Mutations in a minibinder designed against a bacterial MoaD family protein

Target, a bacterial MoaD family protein: MSIKVRIPHTLRRLTGEQEVIELNAATVADAVDAMHARYNGIRERIMDKTGHIRGSVLVFVNEEDIRFLQNESTPLKDGDEISIVPAYAGG

Starting binder, an 87-residue minibinder: MSEEEKKLEKLAEELKKIPDDELIREFKLAARSYRRRYRRNKNDPKKRKEVLDIAIEELGNILYAVKDSSAYEELKKLFEKFKEEMR

Predicted complex (target, then binder):
């Protein structure tokens, strides 16, 4: 699945200042794996050691908070857009 | 200083690095997302309350973290409008 990821300002040093990146992924978790393979250290900013999204970010797929979908297992379709937004604890 | 206050101070430092227009754009995205989900669950009061609780927490925490930011007044207006729309 070819999808876009919108990178928040707080993470852009890790992606070479790219605001939007394109990658292939079947789920949100796969997208984070693909980002990490390309950009060292980015997984740890988005996920904790147990594979859950950190409370320090919000993750949206096509403007839907994945907490109301299938969280990290949310399936992606061609043309979907993931938005990573800085958030507060407890998300 | 509580652990919650320490976490909010740390987050406020990170949010101050974000340009105002991007911060406002991200706040609006989250507010649109939660408003849409809230309206979609008009026949499920329990889910509506869950969405509202999450929305107030996430949007409110952003607003509190940026209370010294030039974006604060705009975000405050957006947050109050959001709360009115959810009543």

All structures and outcomes reported here came from computational prediction, and none was measured in an experiment.

1. Following I18V and R37E, the binder was predicted to bind the target more strongly than the starting design. In the loop after the first helix, I18 had packed against target H9 and T10, and the smaller valine kept only H9. In the second helix, R37 had formed a salt bridge with target E64. Glutamate preserved the packing on target F68 but put like charges close together, and binder R36 also lost its salt bridge to target E63. These contacts did not explain the gain, and neither mutation could be credited alone. Both were carried forward as the baseline, the best design so far.

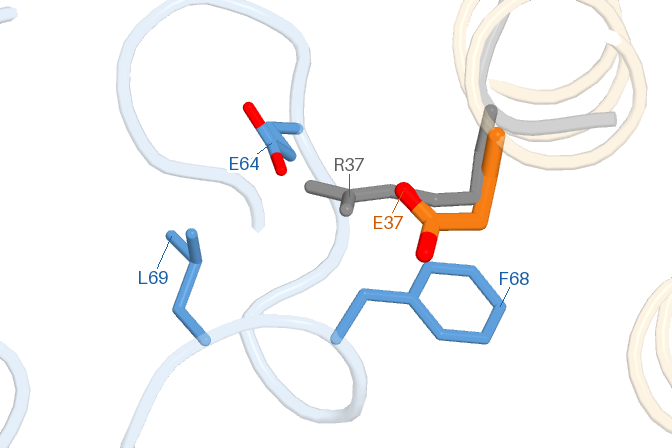
R37E beside target E64, F68 and L69, with the old side chain in gray, the new one in orange and target residues in blue. Each close-up shows one of several predicted models, with close polar atoms joined by dashes; a bond that most other predictions lack is treated as absent in the text.

2. With L29F and A30E in place, the baseline was predicted to be by far the better binder. These neighbours in the second helix had both rested on target F60, with L29 also reaching target E63. The variant could not be placed reliably on the target, so its contacts were unknown. An aromatic ring may have crowded the site, or a charge may have been unwelcome against F60. Both mutations were dropped.

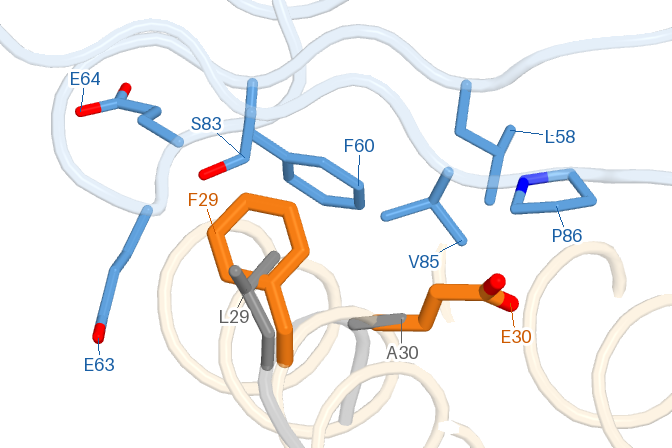
L29F and A30E, with the variant laid onto the earlier design's pose, near target L58, F60, E63 and V85.

3. When R36K was assessed, the binder was predicted to perform much like the baseline. This second-helix arginine had only grazed target N62, and lysine made similarly faint contact with target E64. Exchanging one long, positive side chain for another probably mattered little at so loosely engaged a position. R36 was retained.

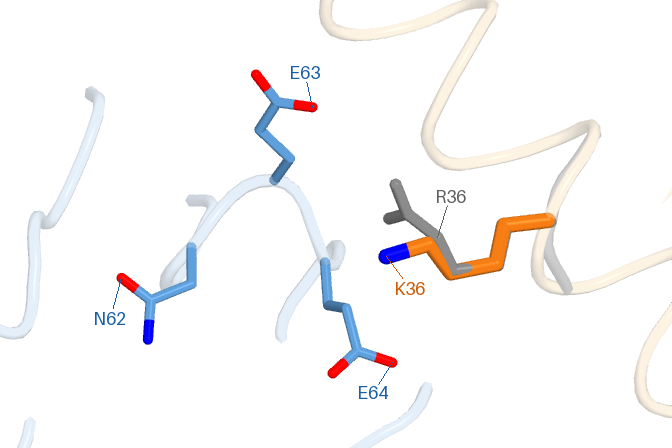
R36K near target N62, E63 and E64.

4. Once L29W was made, the binder was expected to grip the target far more loosely than the baseline. Leucine had fitted against target F60 and E63, whereas tryptophan yielded no trustworthy model of the complex. Because this mutation stood alone, it showed that a change at position 29 was enough to disrupt the predicted interface, most likely because the large, rigid ring did not fit. Leucine stayed.

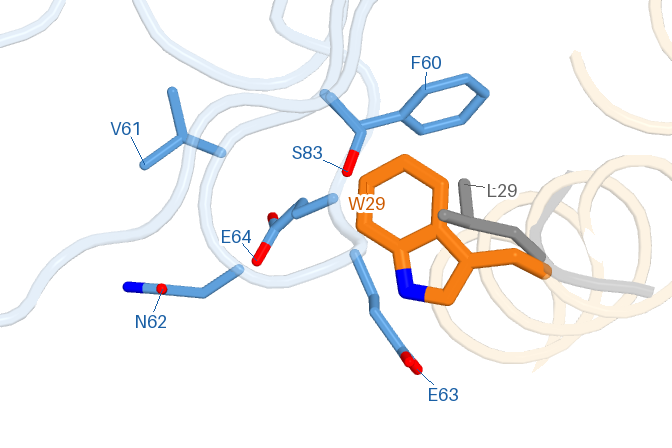
L29W, with the variant laid onto the earlier design's pose, near target F60, E63 and S83.

5. For E37P, the prediction was much looser binding. Proline removed the like-charge pairing with target E64 and packed on both E64 and target F68, which looked harmless locally. Farther along the second helix, however, E22 lost its packing and hydrogen bond with target H9, and A30 left target F60, although E26 and L29 gained contacts with target H9 and S83, respectively. Proline cannot donate a backbone hydrogen bond, so it may have distorted the helix that carried much of the interface. It was not kept.

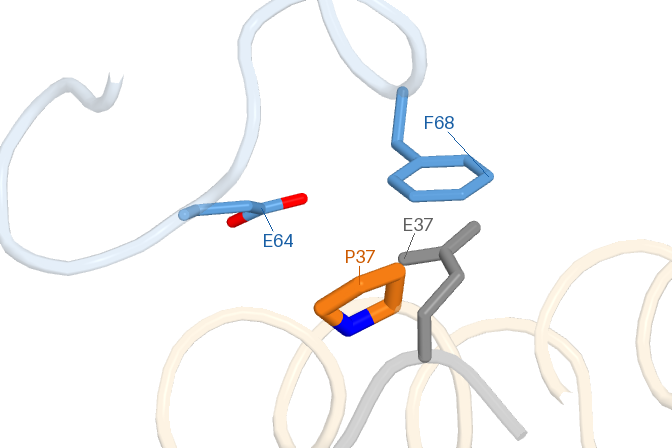
E37P beside target E64 and F68.

6. After E22F and E26A, predicted binding was far weaker. Near the start of the second helix, E22 had packed on target H9, hydrogen-bonded to its backbone and formed a salt bridge with target R12. Phenylalanine could make neither polar interaction and simply lay against target P8. Alanine at position 26 still touched target V85, as glutamate had, while the salt bridge from binder E14 to target R45 disappeared. Losing the E22 interactions was the likelier cause, though the pair was not separated. The baseline was unchanged.

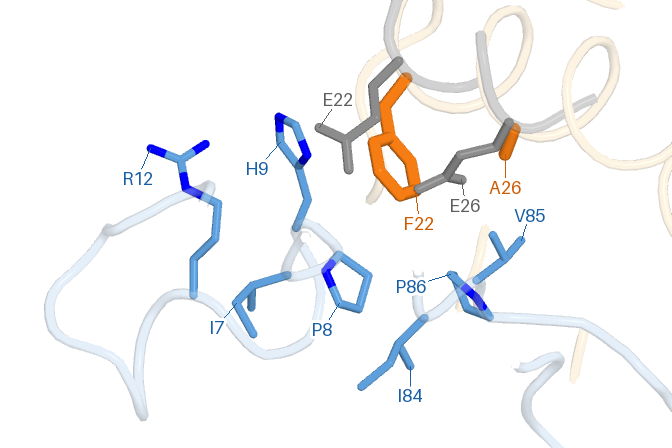
E22F and E26A near target P8, H9, R12 and V85.

7. The K47I variant left the baseline as the better predicted binder. K47, in the third helix, had made only marginal contact with target F68, and isoleucine made no consistent contact with the target despite being more hydrophobic. The distant salt bridge between binder E14 and target R45 was also lost. The local contacts offered little explanation for the decline, and lysine was retained.

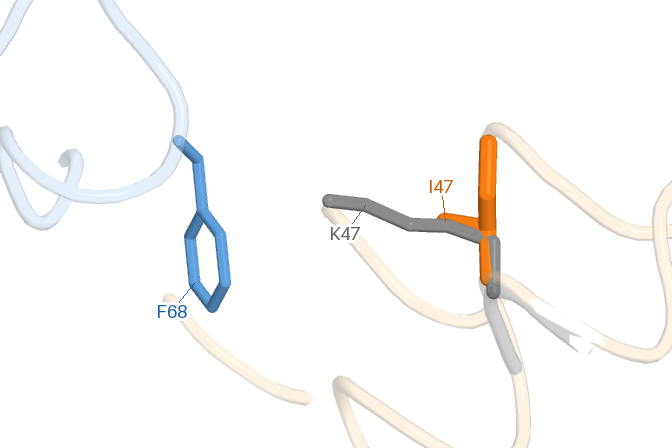
K47I near target F68.

8. On assessment, K10F roughly matched the baseline in predicted binding. Neither lysine nor phenylalanine at this first-helix position engaged the target consistently. With no partner to pack against, the aromatic ring apparently had nothing to add, and it was not adopted.

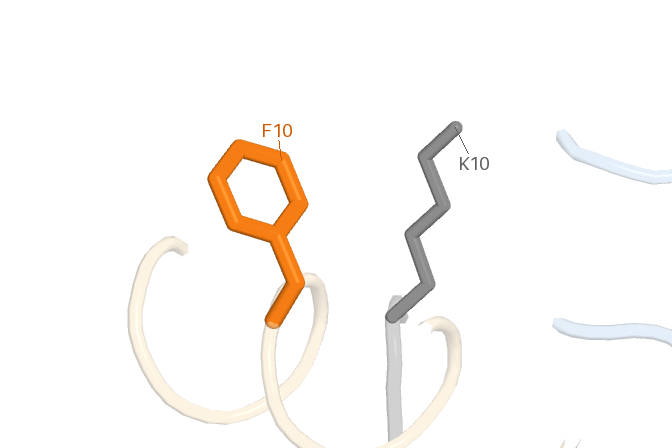
K10F, with the old binder laid onto the new pose and no target residue close enough to be drawn.

9. With K7F and L29A made, the expected grip was far looser than that of the baseline. K7, in the first helix, had packed on target Y88, and L29 on target F60 and E63. No dependable binding arrangement emerged for the variant. Alanine may have left a gap over F60, which would mean that position 29 could be too small as well as too large, but phenylalanine could equally have interfered near Y88. Both were discarded.

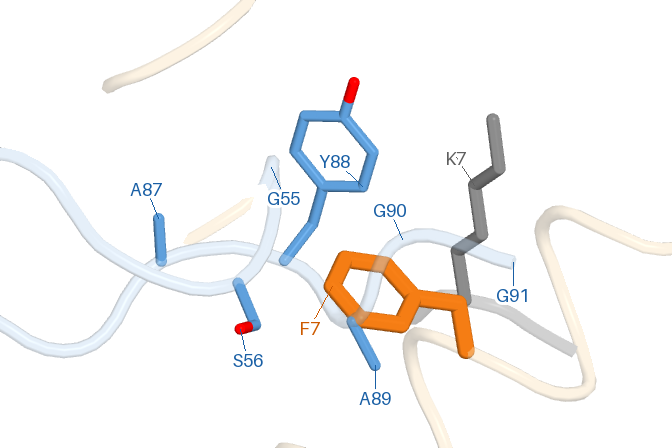
K7F, with the variant laid onto the earlier design's pose, near target A87, Y88 and A89.

10. In the case of E26H and L29I, the binder was predicted to bind more tightly. Histidine kept the contact that glutamate had made with target V85 and added target P8, plausibly because its flat ring suited these nonpolar side chains. Isoleucine, the same size as leucine, continued to pack on target F60 and E63. Elsewhere in the binder, R36 gained a salt bridge to target E64, while S33 lost a hydrogen bond to the target E63 backbone, and I54 and E58 lost packing on target F68 and L58, respectively. The added P8 contact was a reasonable but unproven source of the gain. Both mutations entered the baseline.

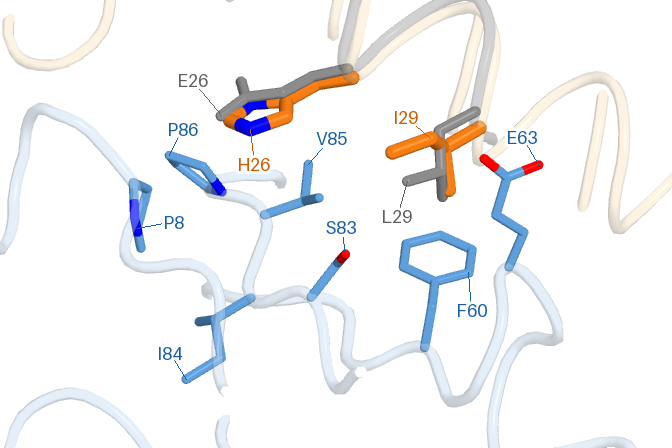
E26H and L29I near target P8, F60, E63 and V85.

11. Following L15Q and R40K, the binder was predicted to bind more weakly. L15, in the first helix, had packed on target P86, whereas glutamine lay against target Y88. In the same helix, E4 and K7 lost Y88 and L11 lost P86, although binder S33 and I54 gained contacts elsewhere. Position 40, in the second helix, only brushed target E64 with either side chain. This suggested, without isolating the cause, that a polar residue at position 15 had unseated the first helix from a hydrophobic patch. Neither mutation was kept.

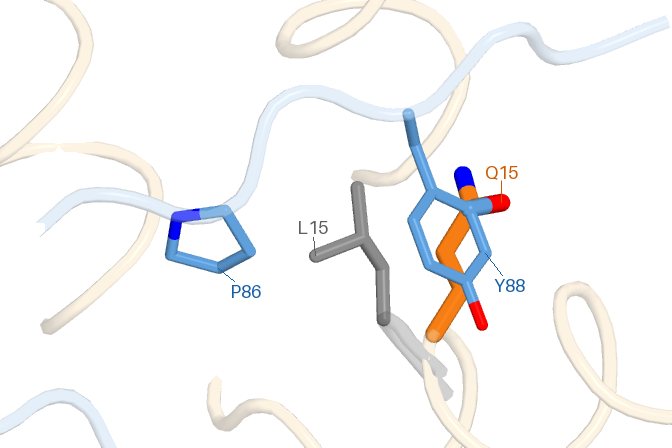
L15Q near target P86 and Y88.

12. With E22A and E57D introduced, the baseline remained much the better binder in the prediction. E22 had packed on target P8 and H9, bonded to the H9 backbone and paired with target R12, but alanine scarcely reached H9. Binder K17 and V18 also lost H9, and H26 lost P8. Position 57, in the third helix, was barely in contact with target G90 before or after. As in round 6, the result was consistent with the E22 carboxylate anchoring this target loop, although a second mutation was again present. Both were dropped.

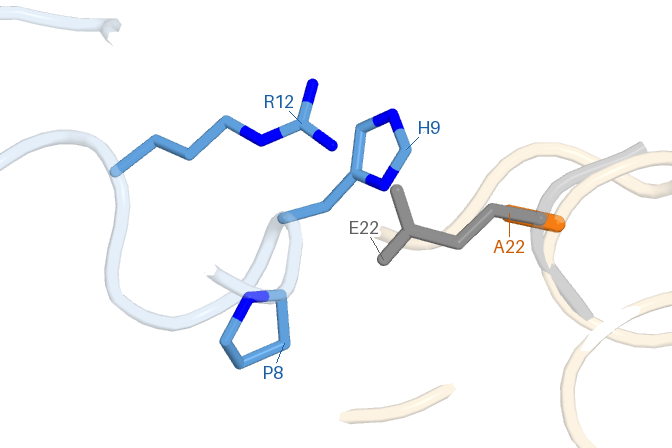
E22A near target P8, H9 and R12.

13. Assessed alone, E58G outperformed the baseline in predicted binding. In the third helix, E58 had formed a salt bridge with target R67 and packed on target A89, but had also sat close to the negative charge of target D65. Glycine gave up all of this and only lightly touched target Y88. Relief of repulsion or crowding may have outweighed both the lost salt bridge and the usual cost of glycine in a helix. E58G joined the baseline.

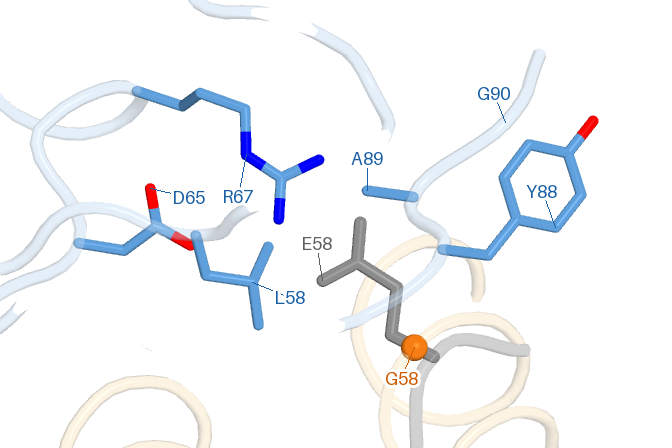
E58G near target D65, R67, Y88 and A89.

14. Once I54M and A71P were made, the binder was expected to hold the target more loosely. In the third helix, I54 had packed on target F68, and the longer methionine reached target R67 as well. Position 71, in the fourth helix, had no lasting target contact in either form. Binder S33 gained a hydrogen bond to target E64 and E37 moved away from that like charge, but Y34 lost its hydrogen bond to target D65 and I62 lost target A87. Either the methionine or a proline-induced change in the fold could have shifted the interface. Neither was carried forward.

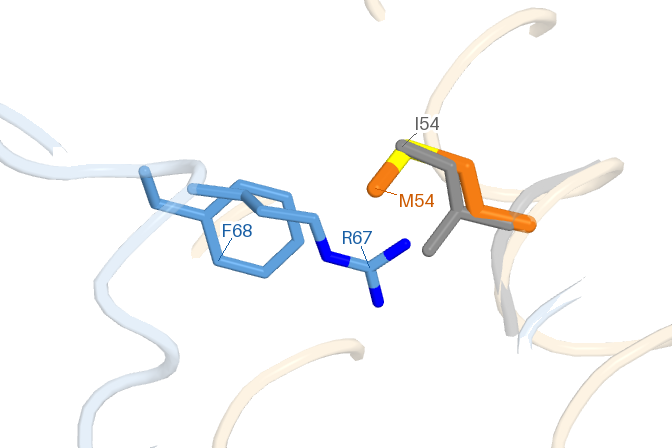
I54M beside target R67 and F68.

15. For I29E, the computed binding was far looser. Glutamate hydrogen-bonded to target S83 but gave up the packing of isoleucine on target F60 and E63. Binder L11, V18 and H26 also lost target P86, H9 and P8, respectively. A carboxylate was probably ill suited to a site between an aromatic ring and an acidic residue, and the new bond did not compensate. Isoleucine stayed.

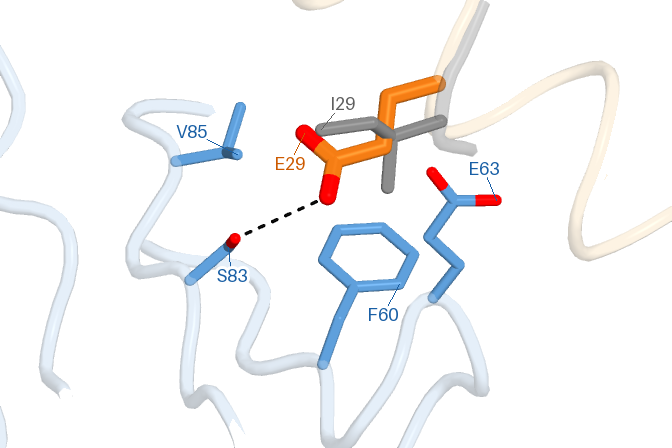
I29E near target F60, E63, S83 and V85.

16. After A30Q and S70P, the binder was predicted to bind much more weakly. A30 had sat against target F60, and glutamine extended to target L58 too, but binder L11, V18 and Y34 lost their interactions with target P86, H9 and D65, respectively. Position 70, in a loop, made no stable contact before or after. A larger, polar residue at position 30 may have wedged the surfaces apart, in keeping with round 2, though an effect of the proline could not be excluded. Both were discarded.

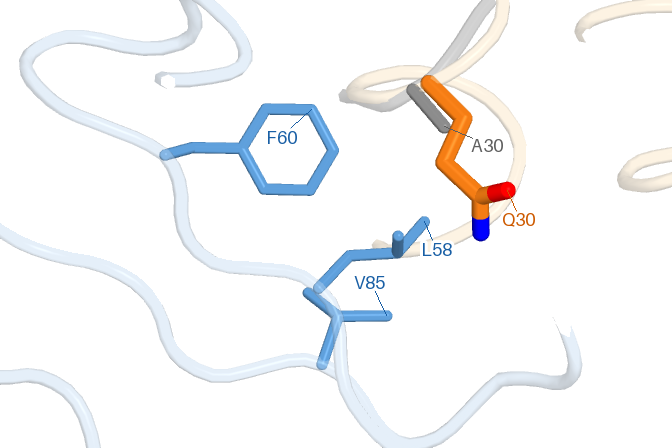
A30Q near target L58, F60 and V85.

The best design was that of round 13, which carried I18V, E26H, L29I, R37E and E58G. Its interface was modelled with confidence, and it was predicted to bind far better than the starting design.

Final binder: MSEEEKKLEKLAEELKKVPDDELIRHFKIAARSYRREYRRNKNDPKKRKEVLDIAIEGLGNILYAVKDSSAYEELKKLFEKFKEEMR

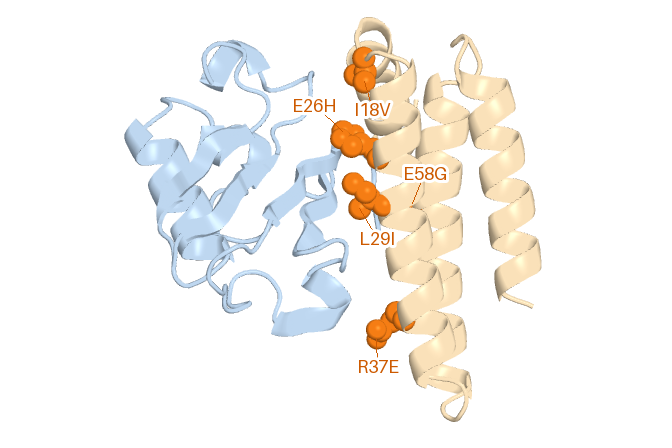
The whole final complex, with the target in pale blue, the binder in pale orange and side chains that differ from the start as orange spheres.

Overall, the predictions favored an intact second helix presenting a medium-sized aliphatic residue at position 29 and a small one at position 30 to target F60. They favored glutamate at position 22 for target H9 and R12, histidine at 26 against target P8 and V85, and leucine at 15 against target P86, although the evidence at these positions and at 30 came from paired mutations. At position 58, near target D65 and R67, glycine was preferred to glutamate. The final model also had binder R32, R36 and R40 paired with target E63 and E64, Y34 hydrogen-bonded to target D65 and R67, and Y34, V51 and I54 packed on target F68, while the first helix and N61 met target Y88. Most of these contacts were not tested directly. The predictions disfavored a bulky aromatic or acidic residue at position 29, proline at 37 and isoleucine at 47, as well as variants that removed the carboxylate at 22 or enlarged residue 30.